User: The target is CutA, an archaeal divalent-cation tolerance protein.

Target sequence: MTGTVKLIKTTLPGSWKEFEVNIFSQSLLSAGAACVSHSSVVSMYNWDGKVASENEWALEVKVSAMLIDKIVEQISESHPYDIPQILIGDYTTSKGYFDWVENCFHDK

Starting nanobody: QVQLVESGGGLVQPRGSLRLSCAASGFEYEIKIMSWYRQAPGKEREMVSTILLEDGETNYSDSVKGRFTISRDNAKNTVYLHMNSLKPEDTAVYYCNAMTLYIIPWGQGTQVTVSS

Predicted structure:
């Protein structure tokens, strides 16, 4: 009793207020994503030969496999970073949640 | 056609001033936030300033606080970036961004060069 949905992970600048994160998230819901969650994280990474440590907003986007290319393109085109993190994974979920995700696509 | 058109860039001396403009047109949806970003050669694009159009609340990066001011013309779909006390490290392409509940388009950018 399972189905598979797509999960997209991306990050937004920690300098954004939560209001900006909410509008970015709403634009993905408008494009057909089923759910967008955000949390505060600290990211460490190598940049220009040095280790950076920055506050960011982590986003998780649940979306139908039917919409993955559309949602990825919208994230890429809207994103404030030059090279944004966009990670895509498959997740097995209950049939009920799978059906709910698929119905969000049809309502758009 | 949604458009964001930046203008006002150019070459300026250190400690000089410039005013950038971003004119928005063709939007079918309410613009909630307008922002300025910049990207210097070899660096990541970074936020410079934002303005929430409903109430005028502003946000600034630490690197420009006290030197730059974002403002909106109440009668126009235009935002400005007033740049004072310019430094060579402010040299970059400056981009306008508008956020709606549906689309978040970017302008083409305007070059600001602060000669040393």
């Amino acid at each position: 009793m399972t189905g598979t949905v797509k999960l997209i992970k991306t990050t937004l600048p920690g300098s954004w207020k939560e209001f900006e994160v909410n509008i970015f998230s709403q634009s993905l819901l408008s494009a057909g994503a089923a759910c967008v969650s955000h949390s505060s994280v600290v990211s460490m990474y190598n940049w220009d030969g040095k280790v950076a440590s920055e506050n960011e907003w982590a986003l998780e986007v649940k979306v139908s496999a039917m919409l993955i290319d559309k949602i990825v393109e919208q994230i890429s085109e809207s994103h404030p970073y030059d090279i944004p993190q966009i990670l895509i994974g498959d997740y097995t979920t209950s049939k009920g949640y799978f059906d709910w995700v698929e119905n969000c696509f049809h309502d758009k | 056609q949604v458009q964001l058109v930046e203008s006002g860039g150019g070459l300026v001396q250190p400690r000089g001033s410039l005013r950038l403009s971003c004119a928005a047109s063709g939007f079918e949806y309410e613009i909630k936030i307008m922002s300025w970003y910049r990207q210097a050669p070899g660096k990541e694009r970074e936020m410079v300033s934002t303005i929430l159009l409903e109430d005028g609340e502003t946000n600034y990066s630490d690197s420009v606080k006290g030197r730059f001011t974002i403002s909106r013309d109440n009668a126009k779909n235009t935002v400005y970036l007033h740049m004072n006390s310019l430094k060579p490290e402010d040299t970059a392409v400056y981009y306008c961004n508008a956020m709606t509940l549906y689309i978040i388009p970017w302008g083409q950018g305007t070059q600001v060069t602060v000669s040393s």

Where does the nanobody sit?

Advisor: It covers a largely helical patch of CutA, where hydrophobic F19, I23 and F24 lie among polar residues such as E20, Q26 and S30. Adjoining target loops supply W16, K17, P80 and D82. Every structure and outcome here is computed, and none is measured. Residues are numbered sequentially along each chain, not by an antibody scheme.

User: Each round mutates the best design so far. What does K32R/N59R do to the starting nanobody?

Advisor: Computed binding drops sharply. Originally, binder K32 rests against target I23, while N59 touches target K17 and hydrogen-bonds to the S15 backbone. The variant cannot be placed reliably, perhaps because arginine at 59 brings a positive charge close to that lysine.

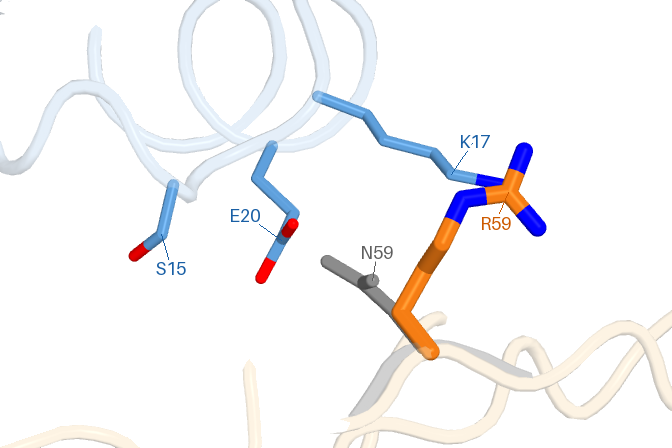
N59R overlaid on the earlier complex near target S15, K17 and E20, with the old side chain gray, the new one orange and target residues blue. Throughout, dashed lines are the polar contacts of just the one model drawn; the text follows the consensus of the predictions, so the two can differ.

User: And T50D/N59I?

Advisor: It is predicted to bind far worse. Binder T50 lies against target E20, so aspartate there may be repelled, and isoleucine at 59 has no side-chain group for hydrogen bonding. No dependable structure emerges to confirm either idea.

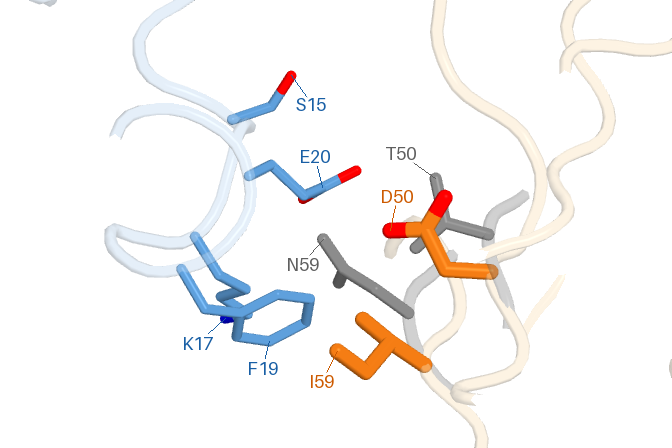
T50D/N59I with target S15, K17, F19 and E20.

User: What about E54D/L101F?

Advisor: Computed binding goes up, making this the best design so far. Like the leucine, binder F101 contacts target Q26 and hydrogen-bonds through its backbone to S30, but it also reaches I23 and gains a backbone-to-backbone hydrogen bond with S27. Position 54 has no steady contact before or after, so the broader ring is the likelier contributor, though it is not tested alone. Meanwhile, binder I33 loses target E20, and N59 loses its bond to target S15 and most of its contact with K17.

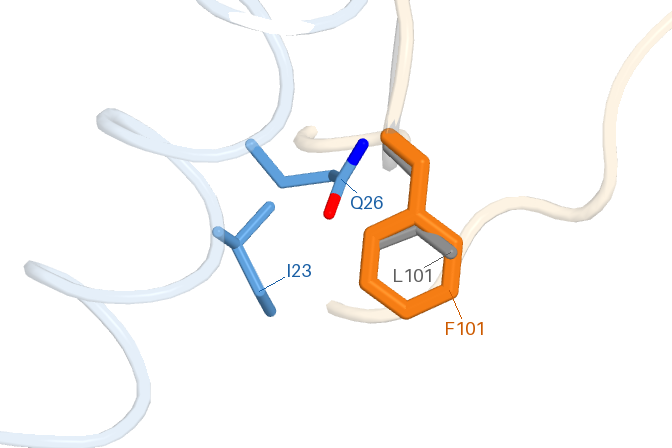
L101F beside target I23 and Q26.

User: How does F101N/Y102T fare?

Advisor: By the model, it is much less likely to bind. Binder F101 covers target I23 and Q26, while Y102 leans on target S30 and makes a backbone hydrogen bond to Q74. Small polar residues probably cannot replace the surface of these rings, though the new contacts are unresolved.

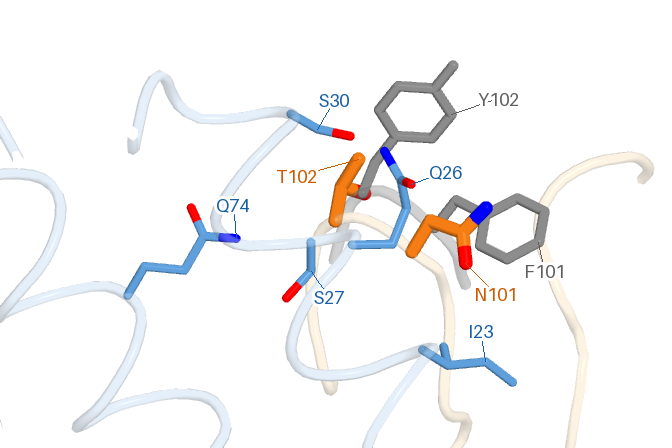
F101N/Y102T superimposed on the earlier complex, with target I23, Q26, S30 and Q74.

User: What happens with T50N/L52Y/T100V/Y102H?

Advisor: The set is predicted to destabilize the complex severely. Beforehand, binder L52 meets target F19 and Y102 meets target S30, while both threonines only graze CutA. With four mutations and no trustworthy placement afterward, the cause stays open.

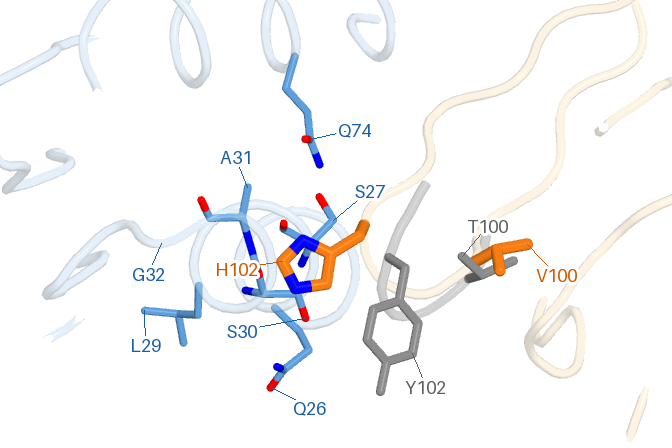
T100V and Y102H overlaid on the earlier complex near target Q26, S27, S30 and Q74.

User: And F101S/Y102E?

Advisor: Computed binding falls steeply, and the nanobody finds no clear position. Again both CDR3 rings are removed from the target surface around I23, Q26 and S30, suggesting that at least one supplies packing that smaller polar or charged groups cannot.

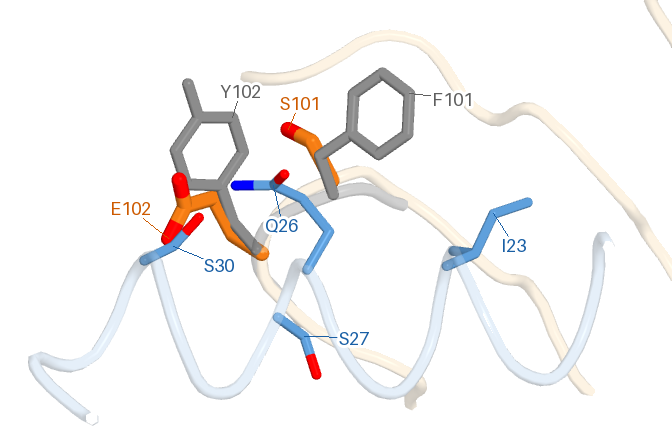
F101S/Y102E laid over the earlier complex, with target I23, Q26, S27 and S30.

User: What does F101W/I104V do?

Advisor: It is predicted to bind much worse. Tryptophan preserves the contacts of F101. Binder I104, however, touches target F24 and S78, whereas valine, one carbon shorter, reaches only S78. A salt bridge from binder R45 to target D82 also disappears. Those losses may explain the result, although a cost from the bulkier tryptophan cannot be excluded.

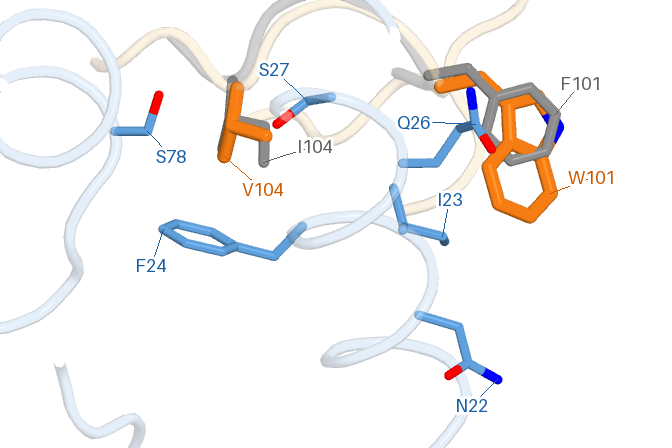
F101W/I104V among target I23, F24, Q26, S27 and S78.

User: How about K32L/F101Y?

Advisor: This pair is predicted to stabilize the complex and is carried forward. Binder L32 touches target I23 as the lysine did, and an uncharged, hydrophobic side chain plausibly suits that partner better. Y101 keeps target I23, Q26 and the backbone bond to S30, but loses the bond with S27, and binder M99 loses target F24. The contacts alone do not explain the gain, and neither mutation is isolated.

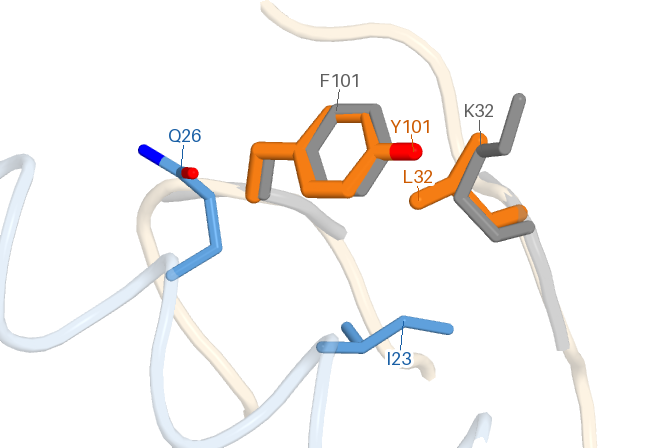
K32L/F101Y next to target I23 and Q26.

User: What comes of I33L/I104S?

Advisor: Binding becomes far less likely in the model, with no reliable arrangement of the chains. Binder I33 had nestled against target F19 and I23, and I104 against target F24 and S78. Serine probably gives up hydrophobic contact, while leucine's different branching may fit poorly.

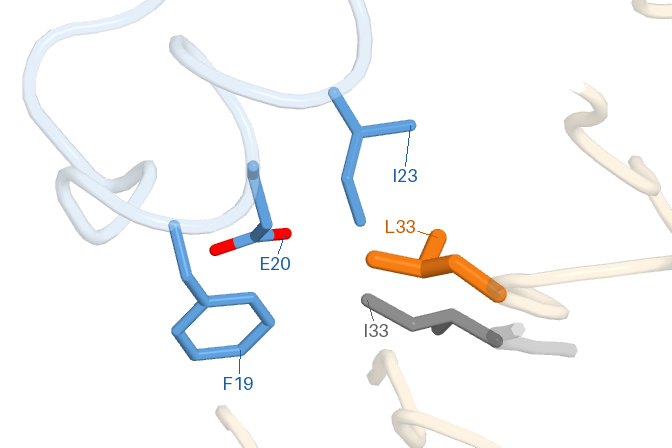
I33L with target F19, E20 and I23.

User: And T50R/L52W/Y101L/I104F?

Advisor: Predicted binding is far weaker. Larger side chains replace those facing target E20, F19 and F24, and the ring over target I23 and Q26 is removed. Crowding is plausible, but the new geometry is too uncertain to show it.

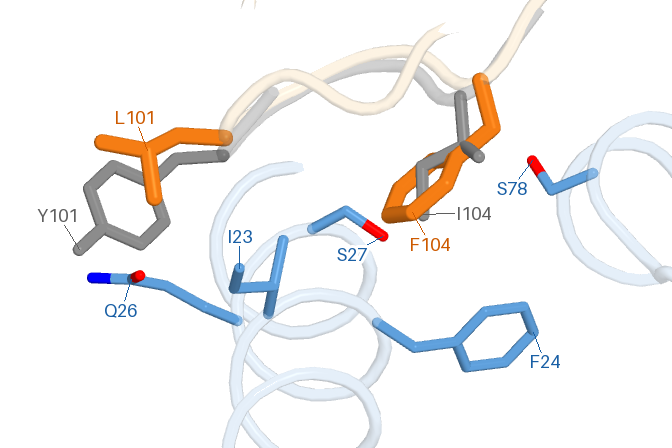
Y101L and I104F near target I23, F24, Q26 and S78.

User: What about L32A/N59L/M99D/I104P?

Advisor: Computed binding goes down by a wide margin. Binder M99 normally lies across target W16, E20 and I23, so aspartate would put a negative charge beside both a glutamate and hydrophobic groups. Proline might also distort CDR3. These remain guesses, since the variant has no settled placement.

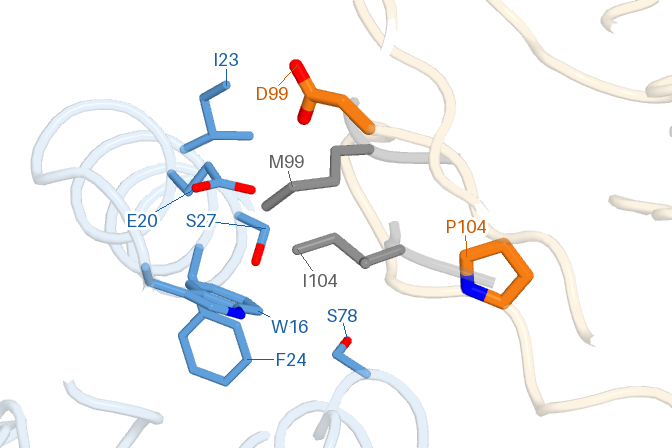
M99D and I104P superimposed on the earlier complex, with target W16, E20, I23, F24 and S78.

User: How does M99R/I104Q turn out?

Advisor: It is predicted to destabilize the complex greatly, leaving no contacts that can be trusted. Arginine could in principle pair with target E20, but the original methionine and isoleucine also cover target W16, I23 and F24. That surface seems to prefer nonpolar partners.

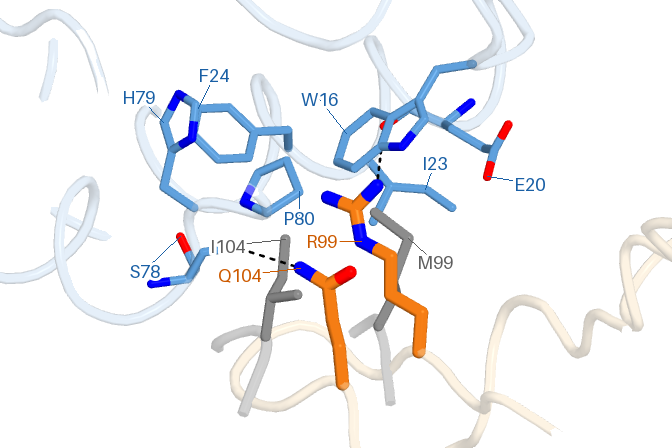
M99R/I104Q with target W16, E20, I23, F24 and S78.

User: And L32W/I33L?

Advisor: The model makes this much less likely to bind. Both original binder residues touch target I23, and I33 also meets target F19. The variant's fit is undetermined, but both replacements are hydrophobic, so size and shape may matter here as well.

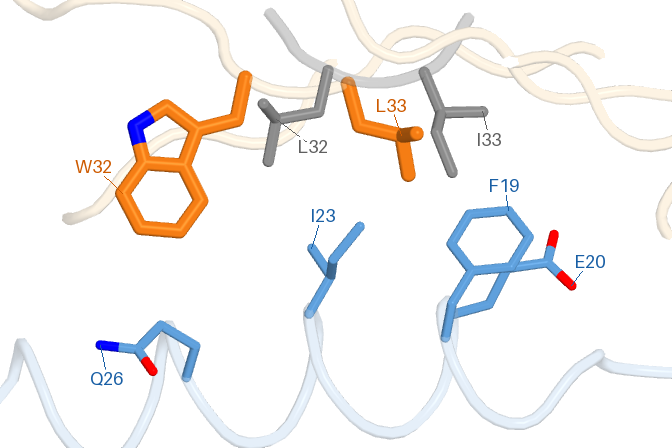
L32W/I33L beside target F19, E20, I23 and Q26.

User: What is the result of T50S/Y101R?

Advisor: Computed binding plunges, and no convincing complex forms. Binder T50 only brushes target E20, whereas Y101 lies on target I23 and Q26. A flexible, charged arginine may substitute poorly for the ring, though serine could contribute too.

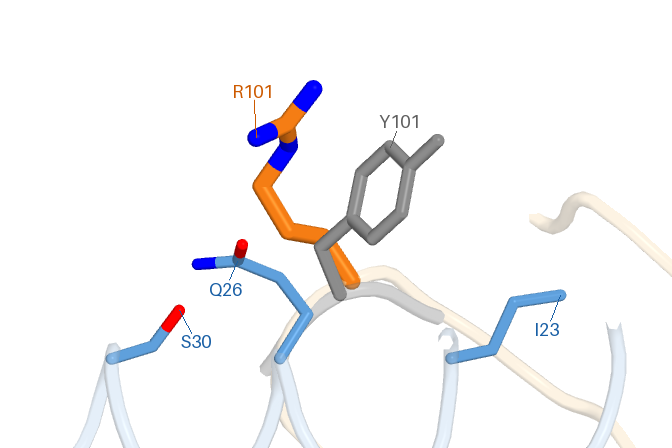
Y101R overlaid on the earlier complex near target I23, Q26 and S30.

User: What about I33T/T50S?

Advisor: This variant is predicted to bind far worse. Its contacts are uncertain, but threonine would introduce a hydroxyl where binder I33 meets hydrophobic target F19 and I23. Because T50S also appears in the previous round, it could be a shared cause.

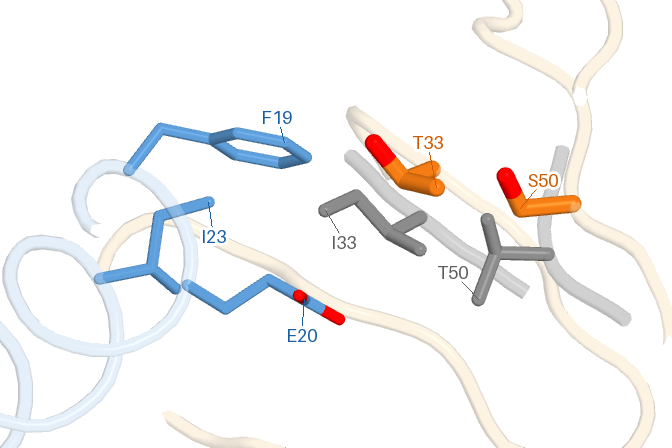
I33T/T50S with target F19, E20 and I23.

User: And I33T/Y101H?

Advisor: Modelled binding declines steeply, this time with T50 intact. Binder I33 and Y101 both touch target I23, and smaller, more polar replacements may cover it less well. The prediction offers no firm structure to separate their effects.

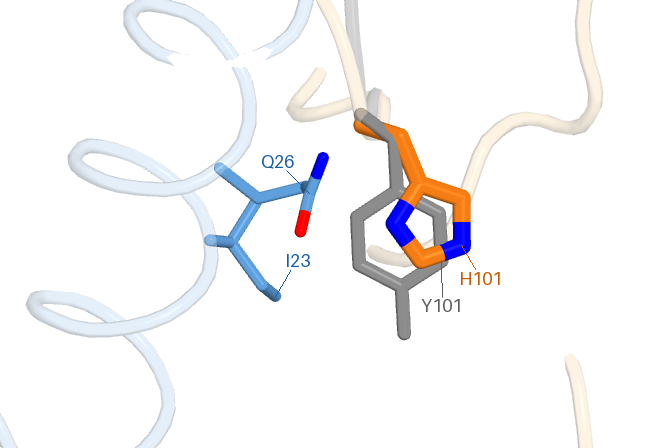
Y101H laid over the earlier complex beside target I23 and Q26.

User: How does L32W/T50M/L52Y/I104V do?

Advisor: It is far less likely to bind, by the model, and its orientation is unclear. It adds bulk opposite target I23, E20 and F19, and repeats the valine at 104 that earlier lost target F24. Any of these could be responsible.

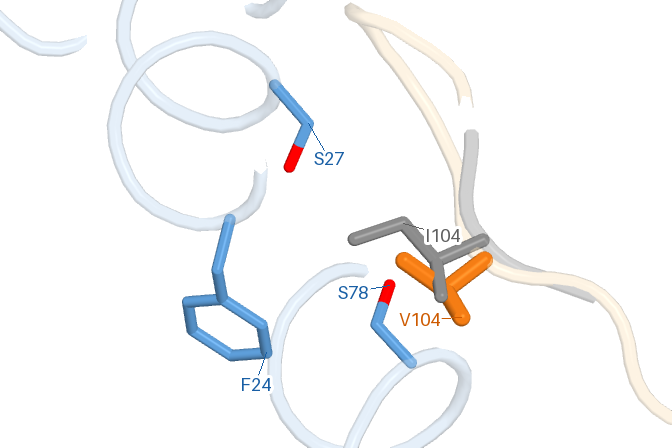
I104V superimposed on the earlier complex, with target F24, S27 and S78.

User: What happens with I33V/L52Q/N59D/Y101F?

Advisor: It is predicted to bind better and becomes the best design so far. Where binder N59 only skimmed target K17, D59 forms a salt bridge with it. V33 retains target F19 but gives up I23, Q52 meets target F19 as leucine did, and F101 keeps the tyrosine's contacts. The new charge pair is an appealing explanation, consistent with the unfavorable rounds containing arginine, isoleucine or leucine at 59, but the four mutations share the credit.

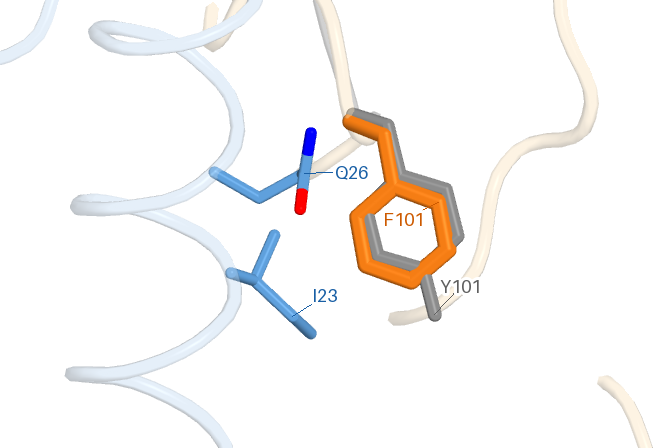
Y101F next to target I23 and Q26.

User: Which design is best overall?

Advisor: It is the one from that round, which carries K32L/I33V/L52Q/E54D/N59D/L101F relative to the start. It is predicted to bind far better than the starting nanobody, and its interface is modelled with confidence.

Final sequence: QVQLVESGGGLVQPRGSLRLSCAASGFEYEILVMSWYRQAPGKEREMVSTIQLDDGETDYSDSVKGRFTISRDNAKNTVYLHMNSLKPEDTAVYYCNAMTFYIIPWGQGTQVTVSS

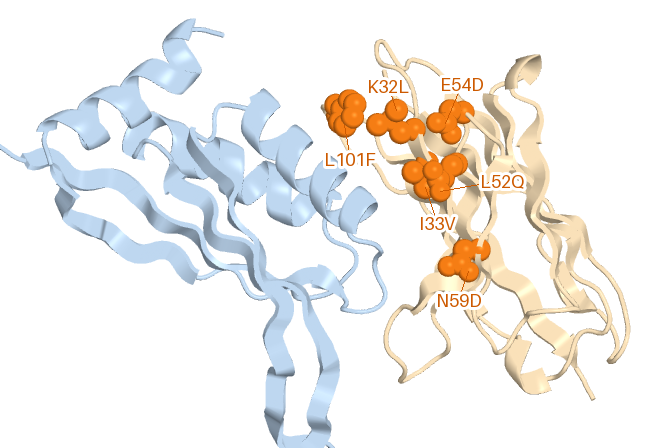
The whole final complex, with CutA pale blue, the nanobody pale orange and side chains that differ from the start as orange spheres.

User: So what does this target want from a binder?

Advisor: The predictions favor a hydrophobic, aromatic CDR3 against the target's helices. That means binder M99 over target W16, E20 and I23, phenylalanine or tyrosine at 101 over target I23 and Q26, Y102 beside target S30, and I104 reaching target F24 and S78. The loop's backbone adds hydrogen bonds to target S30 and Q74.

Around that core, they favor moderately sized binder residues: leucine at 32 against target I23, and valine or isoleucine at 33 with glutamine or leucine at 52 against target F19. Aspartate at 59 complements target K17. The framework takes part too, with Y37 bonding to target W16, Q39 and R45 engaging target D82, and W106 lying along target S78, H79 and P80.

They disfavor designs with small polar residues replacing the rings at 101 and 102, a charge at 99, a shorter or polar residue at 104, or large aromatics at 32 and 52. Binder T50 is also best retained, since every variant that changes it has much lower computed binding despite its light contact. All the mutations come in combinations, so these preferences at individual positions remain inferences.